Recognition of a DUF721 Domain by a Helical Minibinder

The site on this DUF721 domain-containing protein from Comamonadaceae poses a problem of mixed chemistry. A helix bearing aliphatic and aromatic side chains lies beside strands and loops rich in charge. A binder must bury the nonpolar surface while supplying partners for the polar groups it takes away from water.

Target sequence: MEAPYLAHFAERIGISNSLRIAIDDVLPIGIRAYVKAGPWDEGNWCLLAENNSVAAKLRQLQPTLEAHLRTKGWDIKSTRIKVVKTDNA

Starting binder, 91 residues: NKKKKIIKALIKIIDKFFKELSKTTSPKEVFELVIKLANEMVEIGLGEEAKEFLKEAEKAKKRAEKNGEDDVEVFIFSIEYAALTILKKLQ

All structures and outcomes here are computed, not measured. Each step makes three replacements in the incumbent, the best design so far, so no result isolates one. Residues belong to the binder unless marked as the target's.

Step 1. With serine 22 to leucine, phenylalanine 77 to leucine and tyrosine 81 to phenylalanine, predicted binding falls far short of the incumbent's. Leu22 adds a contact with target Tyr5, but on helix 4 Leu77 no longer reaches target Ala37, and Phe81 lacks the hydroxyl that bonded to target Asn17. Thinner coverage by helix 4 may contribute.

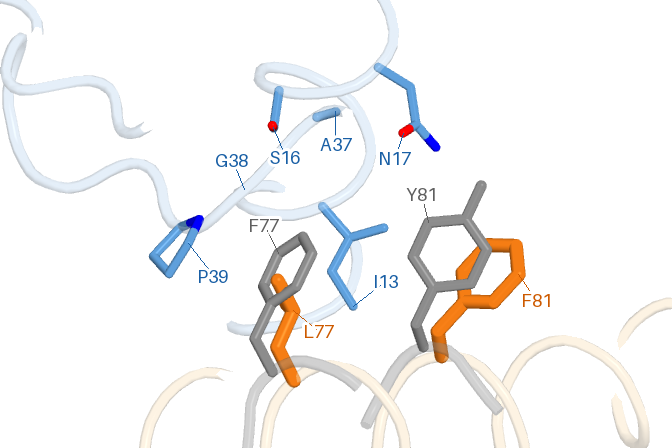
Phenylalanine 77 to leucine and tyrosine 81 to phenylalanine near target Ile13, Asn17 and Ala37, with old side chains gray, new ones orange and target residues blue. Throughout, dashed lines are the polar contacts of just the one model drawn; the text goes by what most predictions agree on, which may be fewer bonds.

Step 2. Lysine 19 to glutamate, phenylalanine 77 to tryptophan and glutamate 80 to alanine strengthen predicted binding. Trp77 gives up target Ala37, keeps target Ile13, Gly38 and Pro39, and extends to target Arg12 and Ser16. Ala80 removes a charge beside target Phe9, which Ile76 and Leu84 now also touch, while Glu19 stays against target Tyr5. A broader ring and a less polar setting for target Phe9 plausibly help. This variant becomes the incumbent.

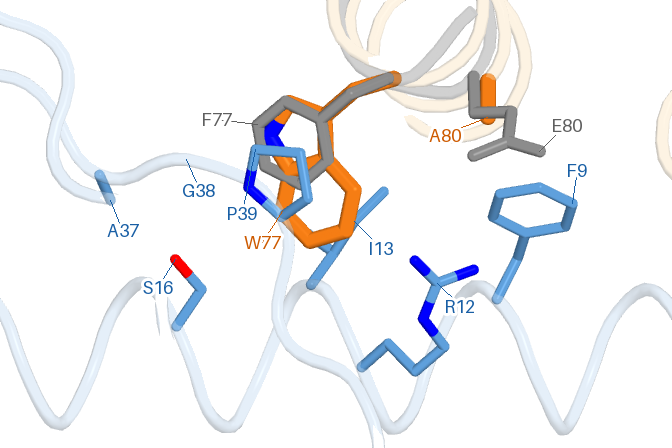
Phenylalanine 77 to tryptophan and glutamate 80 to alanine, with target Phe9, Arg12, Ile13 and Pro39.

Step 3. Serine 22 to alanine, leucine 33 to alanine and alanine 82 to valine make the binder bind no differently in the model. Ser22 only grazed target Tyr5, and none of the new side chains engages the target. Lys66 and Asn67 lose hydrogen bonds to the backbone of the target's tail, at no apparent cost.

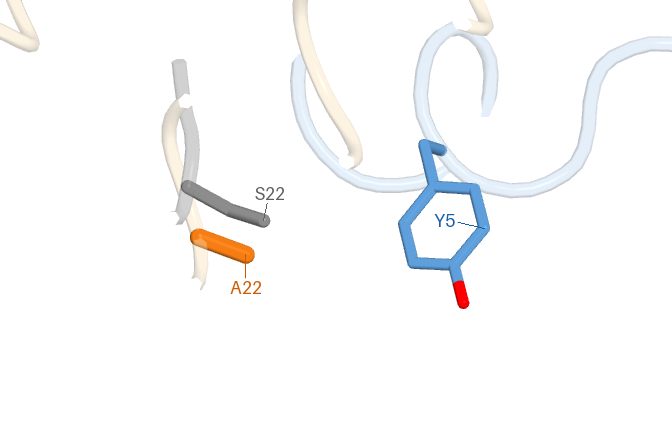
Serine 22 to alanine beside target Tyr5.

Step 4. Glutamate 19 to methionine, glutamate 73 to alanine and leucine 84 to lysine appear highly unfavorable to predicted binding. Met19 still meets target Tyr5, but Ala73 forfeits the salt bridge to target Arg80. Lys84 loses target Phe9 and brings a charge among target Leu6, Ala10 and Ile13, where shedding water is probably costly.

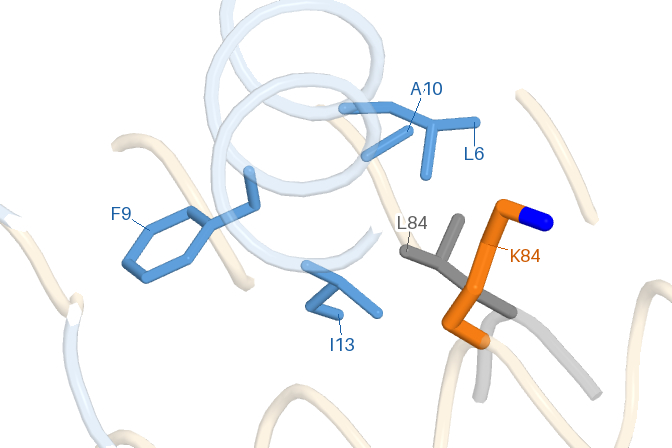
Leucine 84 to lysine among target Leu6, Phe9, Ala10 and Ile13.

Step 5. If alanine 80 to leucine, tyrosine 81 to arginine and leucine 87 to methionine are introduced, binding is expected to stay about the same. Leu80 still touches target Phe9, and Arg81 reproduces both the contact with target Ile13 and the hydrogen bond to target Asn17. Met87 sits more firmly against target Leu6, but Ile14 loses that contact. The incumbent stands.

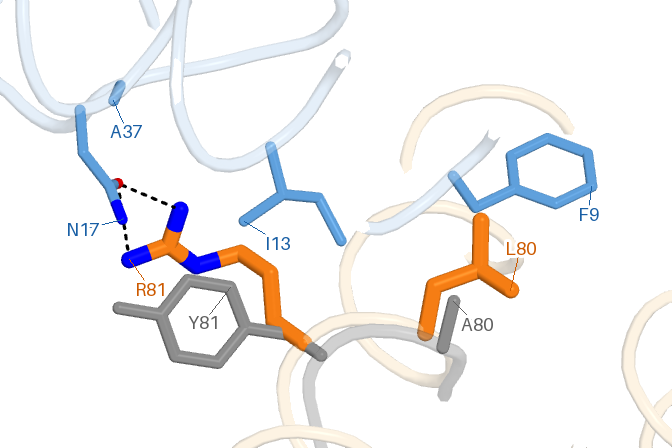
Tyrosine 81 to arginine and alanine 80 to leucine, with target Phe9, Ile13 and Asn17.

Step 6. The variant with isoleucine 11 to phenylalanine, aspartate 15 to tryptophan and glutamate 19 to phenylalanine greatly underperforms the incumbent in predicted binding. Asp15, on helix 1, hydrogen-bonds to the backbone of target Tyr5 and Leu6, as carboxylates often do at the exposed amides that begin a helix. Trp15 loses these bonds, a likely cost. Phe11 keeps target Leu6, but Phe19 leaves target Tyr5.

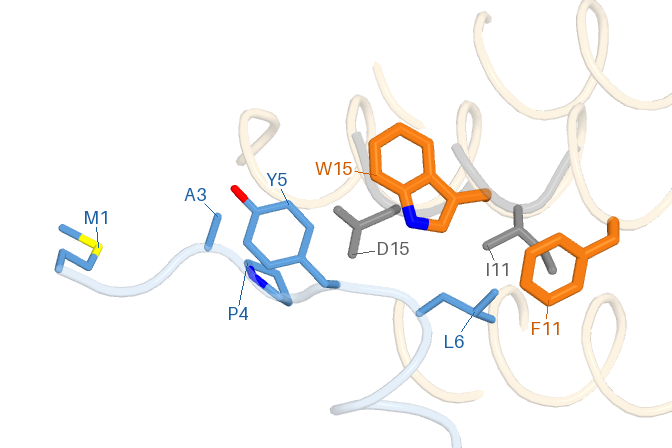
Aspartate 15 to tryptophan and isoleucine 11 to phenylalanine near target Ala3, Tyr5 and Leu6.

Step 7. Phenylalanine 17 to tyrosine, glutamate 69 to aspartate and tyrosine 81 to valine improve computed binding. Position 17 stays off the interface. In the loop before helix 4, Asp69 gains a salt bridge to target Lys82, and Asp71 gains one to target Arg80, which may explain the improvement. Val81 keeps target Ile13 without bonding to target Asn17, so that bond seems dispensable. This variant is the new incumbent.

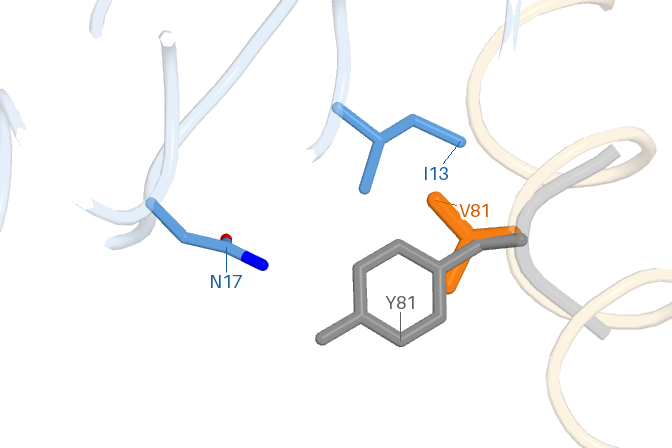
Tyrosine 81 to valine beside target Ile13 and Asn17.

Step 8. Serine 22 to alanine, lysine 66 to arginine and lysine 89 to arginine make the binder no better or worse in predicted binding. On helix 3, Lys66 touched target Lys85 and bonded to the backbone of target Asp87; Arg66 forms a salt bridge with target Asp87 instead. Exposed ion pairs often add little, since water competes for both partners. Ala22 and Arg89 make no lasting contact.

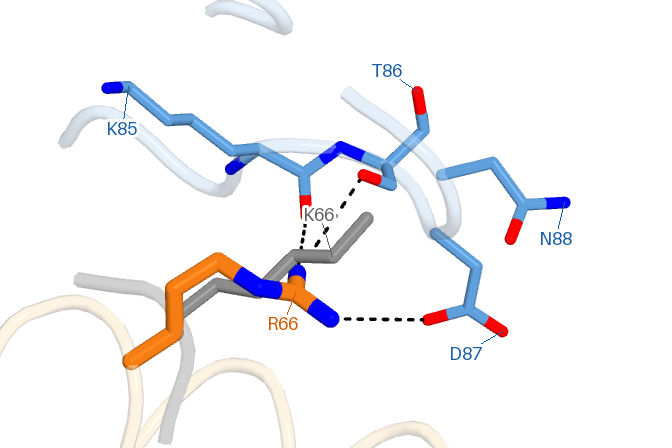
Lysine 66 to arginine beside target Lys85, Thr86 and Asp87.

Step 9. Isoleucine 11 to phenylalanine, lysine 66 to arginine and valine 74 to serine seem unfavorable to modelled binding. Val74 nestles against target Pro39, Leu48 and Lys82, whereas Ser74 offers only a hydrogen bond to the lysine. Since Phe11 retains target Leu6 and Arg66 was tolerated in step 8, the lost nonpolar contact is a reasonable suspect.

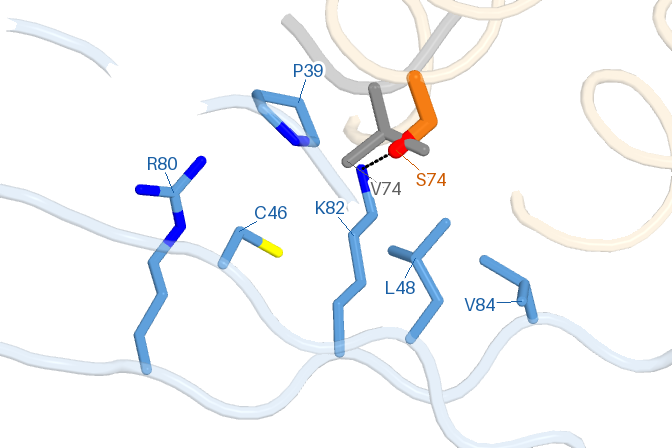
Valine 74 to serine, with target Pro39, Leu48 and Lys82.

Step 10. If aspartate 15 to isoleucine, phenylalanine 18 to methionine and lysine 66 to tyrosine are introduced, binding is predicted to weaken sharply. Ile15 touches target Glu2, Ala3 and Leu6 but cannot accept hydrogen bonds. Phe18 spanned target Tyr5, Leu6 and Phe9, while Met18 reaches only the tyrosine. Tyr66 loses the bond to target Asp87. Helix 1 thus gives up both polar and nonpolar anchorage.

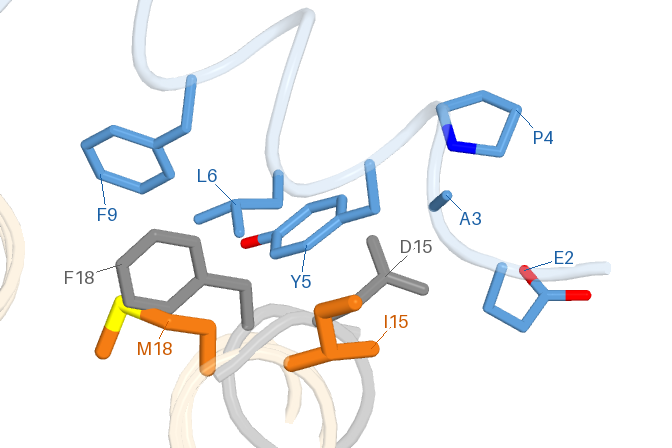
Aspartate 15 to isoleucine and phenylalanine 18 to methionine near target Ala3, Tyr5, Leu6 and Phe9.

Step 11. With glutamate 19 to lysine, aspartate 71 to alanine and valine 74 to methionine, predicted binding underperforms the incumbent's. Ala71 leaves the interface and Asp69 loses its salt bridge, although Asp70 steps in to pair with target Arg80 and Lys82. Met74 keeps target Pro39 and Leu48 but loses target Lys82, and Lys19 still meets target Tyr5. These contacts point to no single cause.

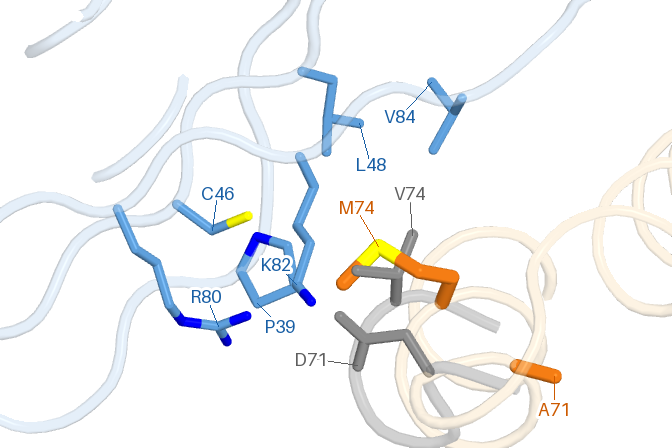
Valine 74 to methionine and aspartate 71 to alanine, with target Pro39, Leu48, Arg80 and Lys82.

Step 12. Aspartate 15 to tryptophan, phenylalanine 18 to leucine and aspartate 71 to asparagine greatly weaken computed binding. Trp15 makes no stable contact, Leu18 retains only target Phe9, and neutral Asn71 gives up the salt bridge to target Arg80. As in step 10, the loosened hold on the start of the target helix probably matters.

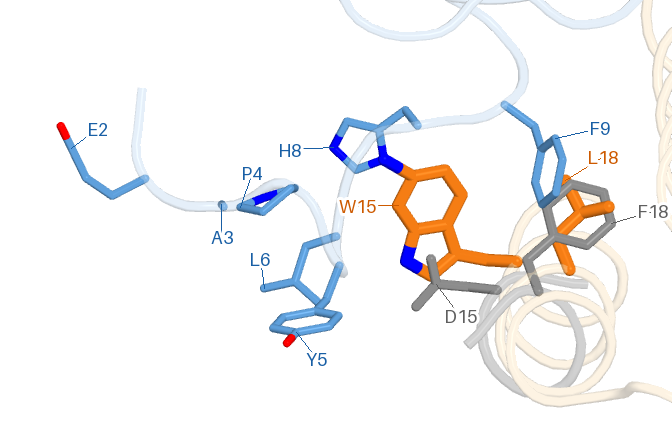
Aspartate 15 to tryptophan and phenylalanine 18 to leucine beside target Tyr5, Leu6 and Phe9.

Step 13. Isoleucine 13 to glutamate, lysine 66 to arginine and valine 81 to lysine make the binder bind worse in the model. Position 13 stays off the interface, Arg66 only brushes the target's tail, and Lys81 still touches target Ile13. The contacts leave the decline unexplained, and charge at position 81 is an incomplete answer, since arginine was tolerated in step 5.

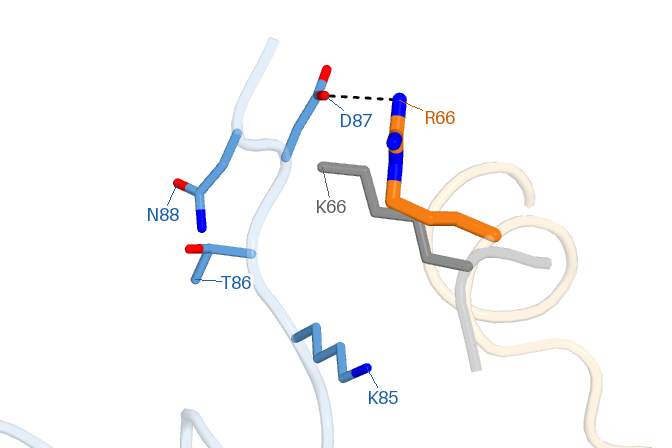
Lysine 66 to arginine near target Thr86 and Asp87.

Step 14. Isoleucine 11 to leucine, phenylalanine 18 to tryptophan and valine 81 to threonine appear strongly unfavorable to predicted binding. Trp18 keeps target Tyr5 and Phe9 but loses target Leu6, which Leu11 now scarcely reaches. Thr81 likewise slackens against target Ile13. Asp15 is unchanged, which suggests that poorer nonpolar fit can be costly in itself.

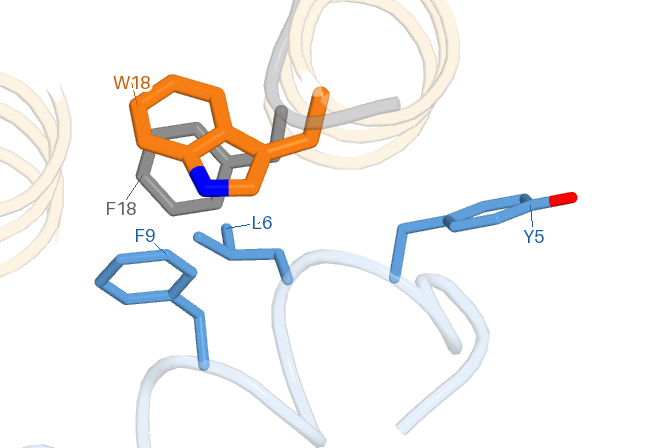
Phenylalanine 18 to tryptophan, with target Tyr5, Leu6 and Phe9.

Step 15. If isoleucine 11 to glutamate, lysine 66 to serine and aspartate 71 to asparagine are introduced, predicted binding stays about level. Glu11 still touches target Leu6, Ser66 only skims the target's tail, and Asn71 hydrogen-bonds to target Lys82. The salt bridges of both positions 69 and 71 disappear, which argues against crediting them alone for step 7.

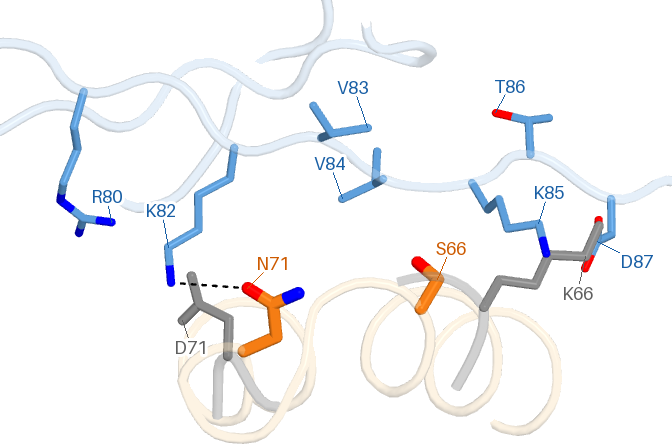
Lysine 66 to serine and aspartate 71 to asparagine, with target Arg80, Lys82, Lys85 and Asp87.

Step 16. The variant with aspartate 15 to tyrosine, phenylalanine 18 to leucine and glutamate 73 to leucine is predicted to bind far less well than the incumbent. It cannot be placed reliably on the target, so its contacts are unknown. It lacks the carboxylates that met the target's helix backbone and Arg80, as well as the ring at position 18.

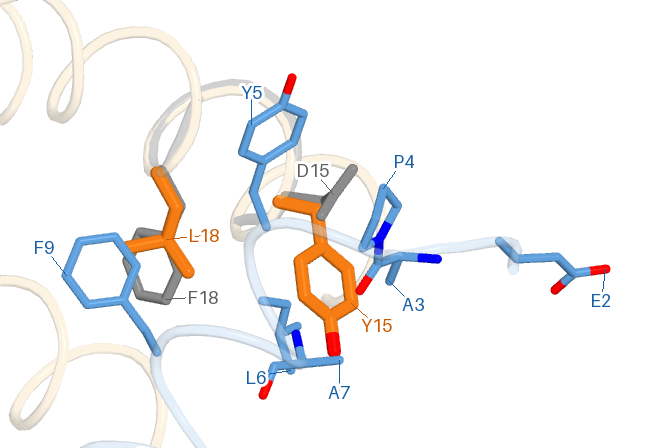
Aspartate 15 to tyrosine and phenylalanine 18 to leucine near target Tyr5, Leu6 and Phe9, with the variant laid onto the incumbent's pose.

Step 17. Aspartate 15 to tyrosine, lysine 66 to arginine and asparagine 67 to aspartate markedly weaken modelled binding. Tyr15 bonds to the backbone of target Glu2, abandoning target Tyr5 and Leu6, and Arg66 disengages. Asp67 trades a backbone bond with target Val83 for a salt bridge to target Lys82, while Glu73 comes close to the like-charged target Asp41. Phe18 is retained, which strengthens the case for Asp15.

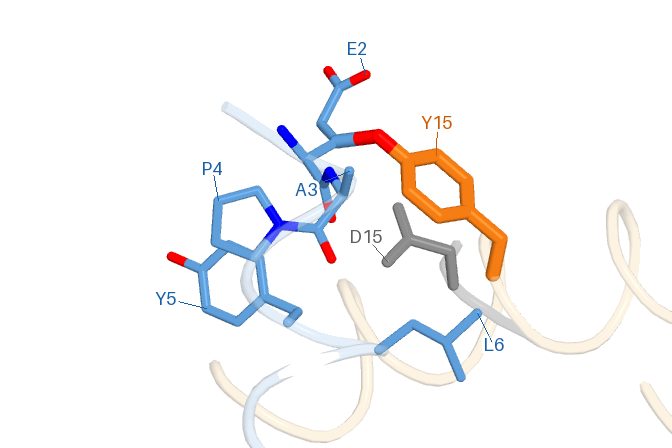
Aspartate 15 to tyrosine beside target Glu2, Ala3, Tyr5 and Leu6.

Step 18. Aspartate 15 to glutamate, phenylalanine 18 to tyrosine and alanine 80 to tyrosine make the binder bind much worse in the model. Glu15 preserves the backbone bonds, so their loss cannot be the explanation here. Tyr18 loses target Leu6, and Tyr80 sets a bulky ring against target Phe9. The added length and bulk may displace the binder's helices.

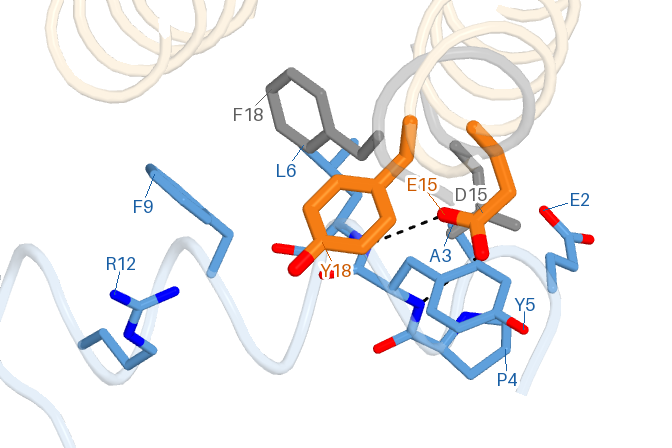
Aspartate 15 to glutamate and phenylalanine 18 to tyrosine, with target Pro4, Tyr5, Leu6 and Phe9.

Step 19. Glutamate 73 to glutamine, tryptophan 77 to glutamate and leucine 84 to phenylalanine seem highly unfavorable to predicted binding. Gln73 loses the salt bridge to target Arg80. Glu77 gives up target Arg12 and Ser16 and puts a charge against target Ile13, Gly38 and Pro39, a probable penalty. Phe84 adds target Ile13 to its contacts without rescuing the variant.

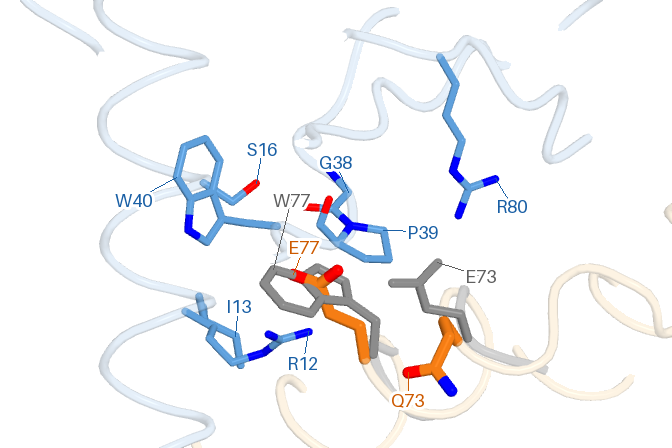
Tryptophan 77 to glutamate and glutamate 73 to glutamine, with target Arg12, Ile13, Pro39 and Arg80.

The best design is the incumbent from step 7, carrying Tyr17, Glu19, Asp69, Trp77, Ala80 and Val81. It is predicted to bind better than the starting design, and its interface is modelled with confidence.

Final sequence: NKKKKIIKALIKIIDKYFEELSKTTSPKEVFELVIKLANEMVEIGLGEEAKEFLKEAEKAKKRAEKNGDDDVEVFIWSIAVAALTILKKLQ

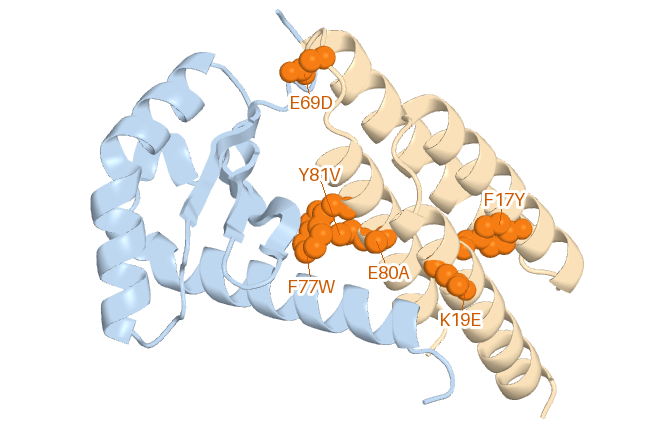
The final complex, with the target pale blue, the binder pale orange and side chains that differ from the start as orange spheres.

Although every inference rests on grouped replacements, the predictions favor a consistent arrangement. On helix 1, they favor Asp15 at the backbone of target Tyr5 and Leu6, and Phe18 across target Tyr5, Leu6 and Phe9. Every variant altering either fares much worse, even with close chemical relatives.

On helix 4, they favor a broad aromatic, Trp77, between the target's helix and Pro39, and compact Val74 against target Pro39 and Leu48. Aliphatic side chains at positions 80 and 84 suit target Phe9, and Val81 suffices against target Ile13. Glu73, paired with target Arg80, is replaced only in variants that fare much worse. The acidic loop complements target Arg80 and Lys82, but its individual salt bridges appear negotiable, as do the side chains at positions 11, 22 and 66.

The predictions disfavor charge at positions 77 and 84, a small polar group at position 74, and trading the close fit of Asp15 or Phe18 for extra bulk or hydrophobicity.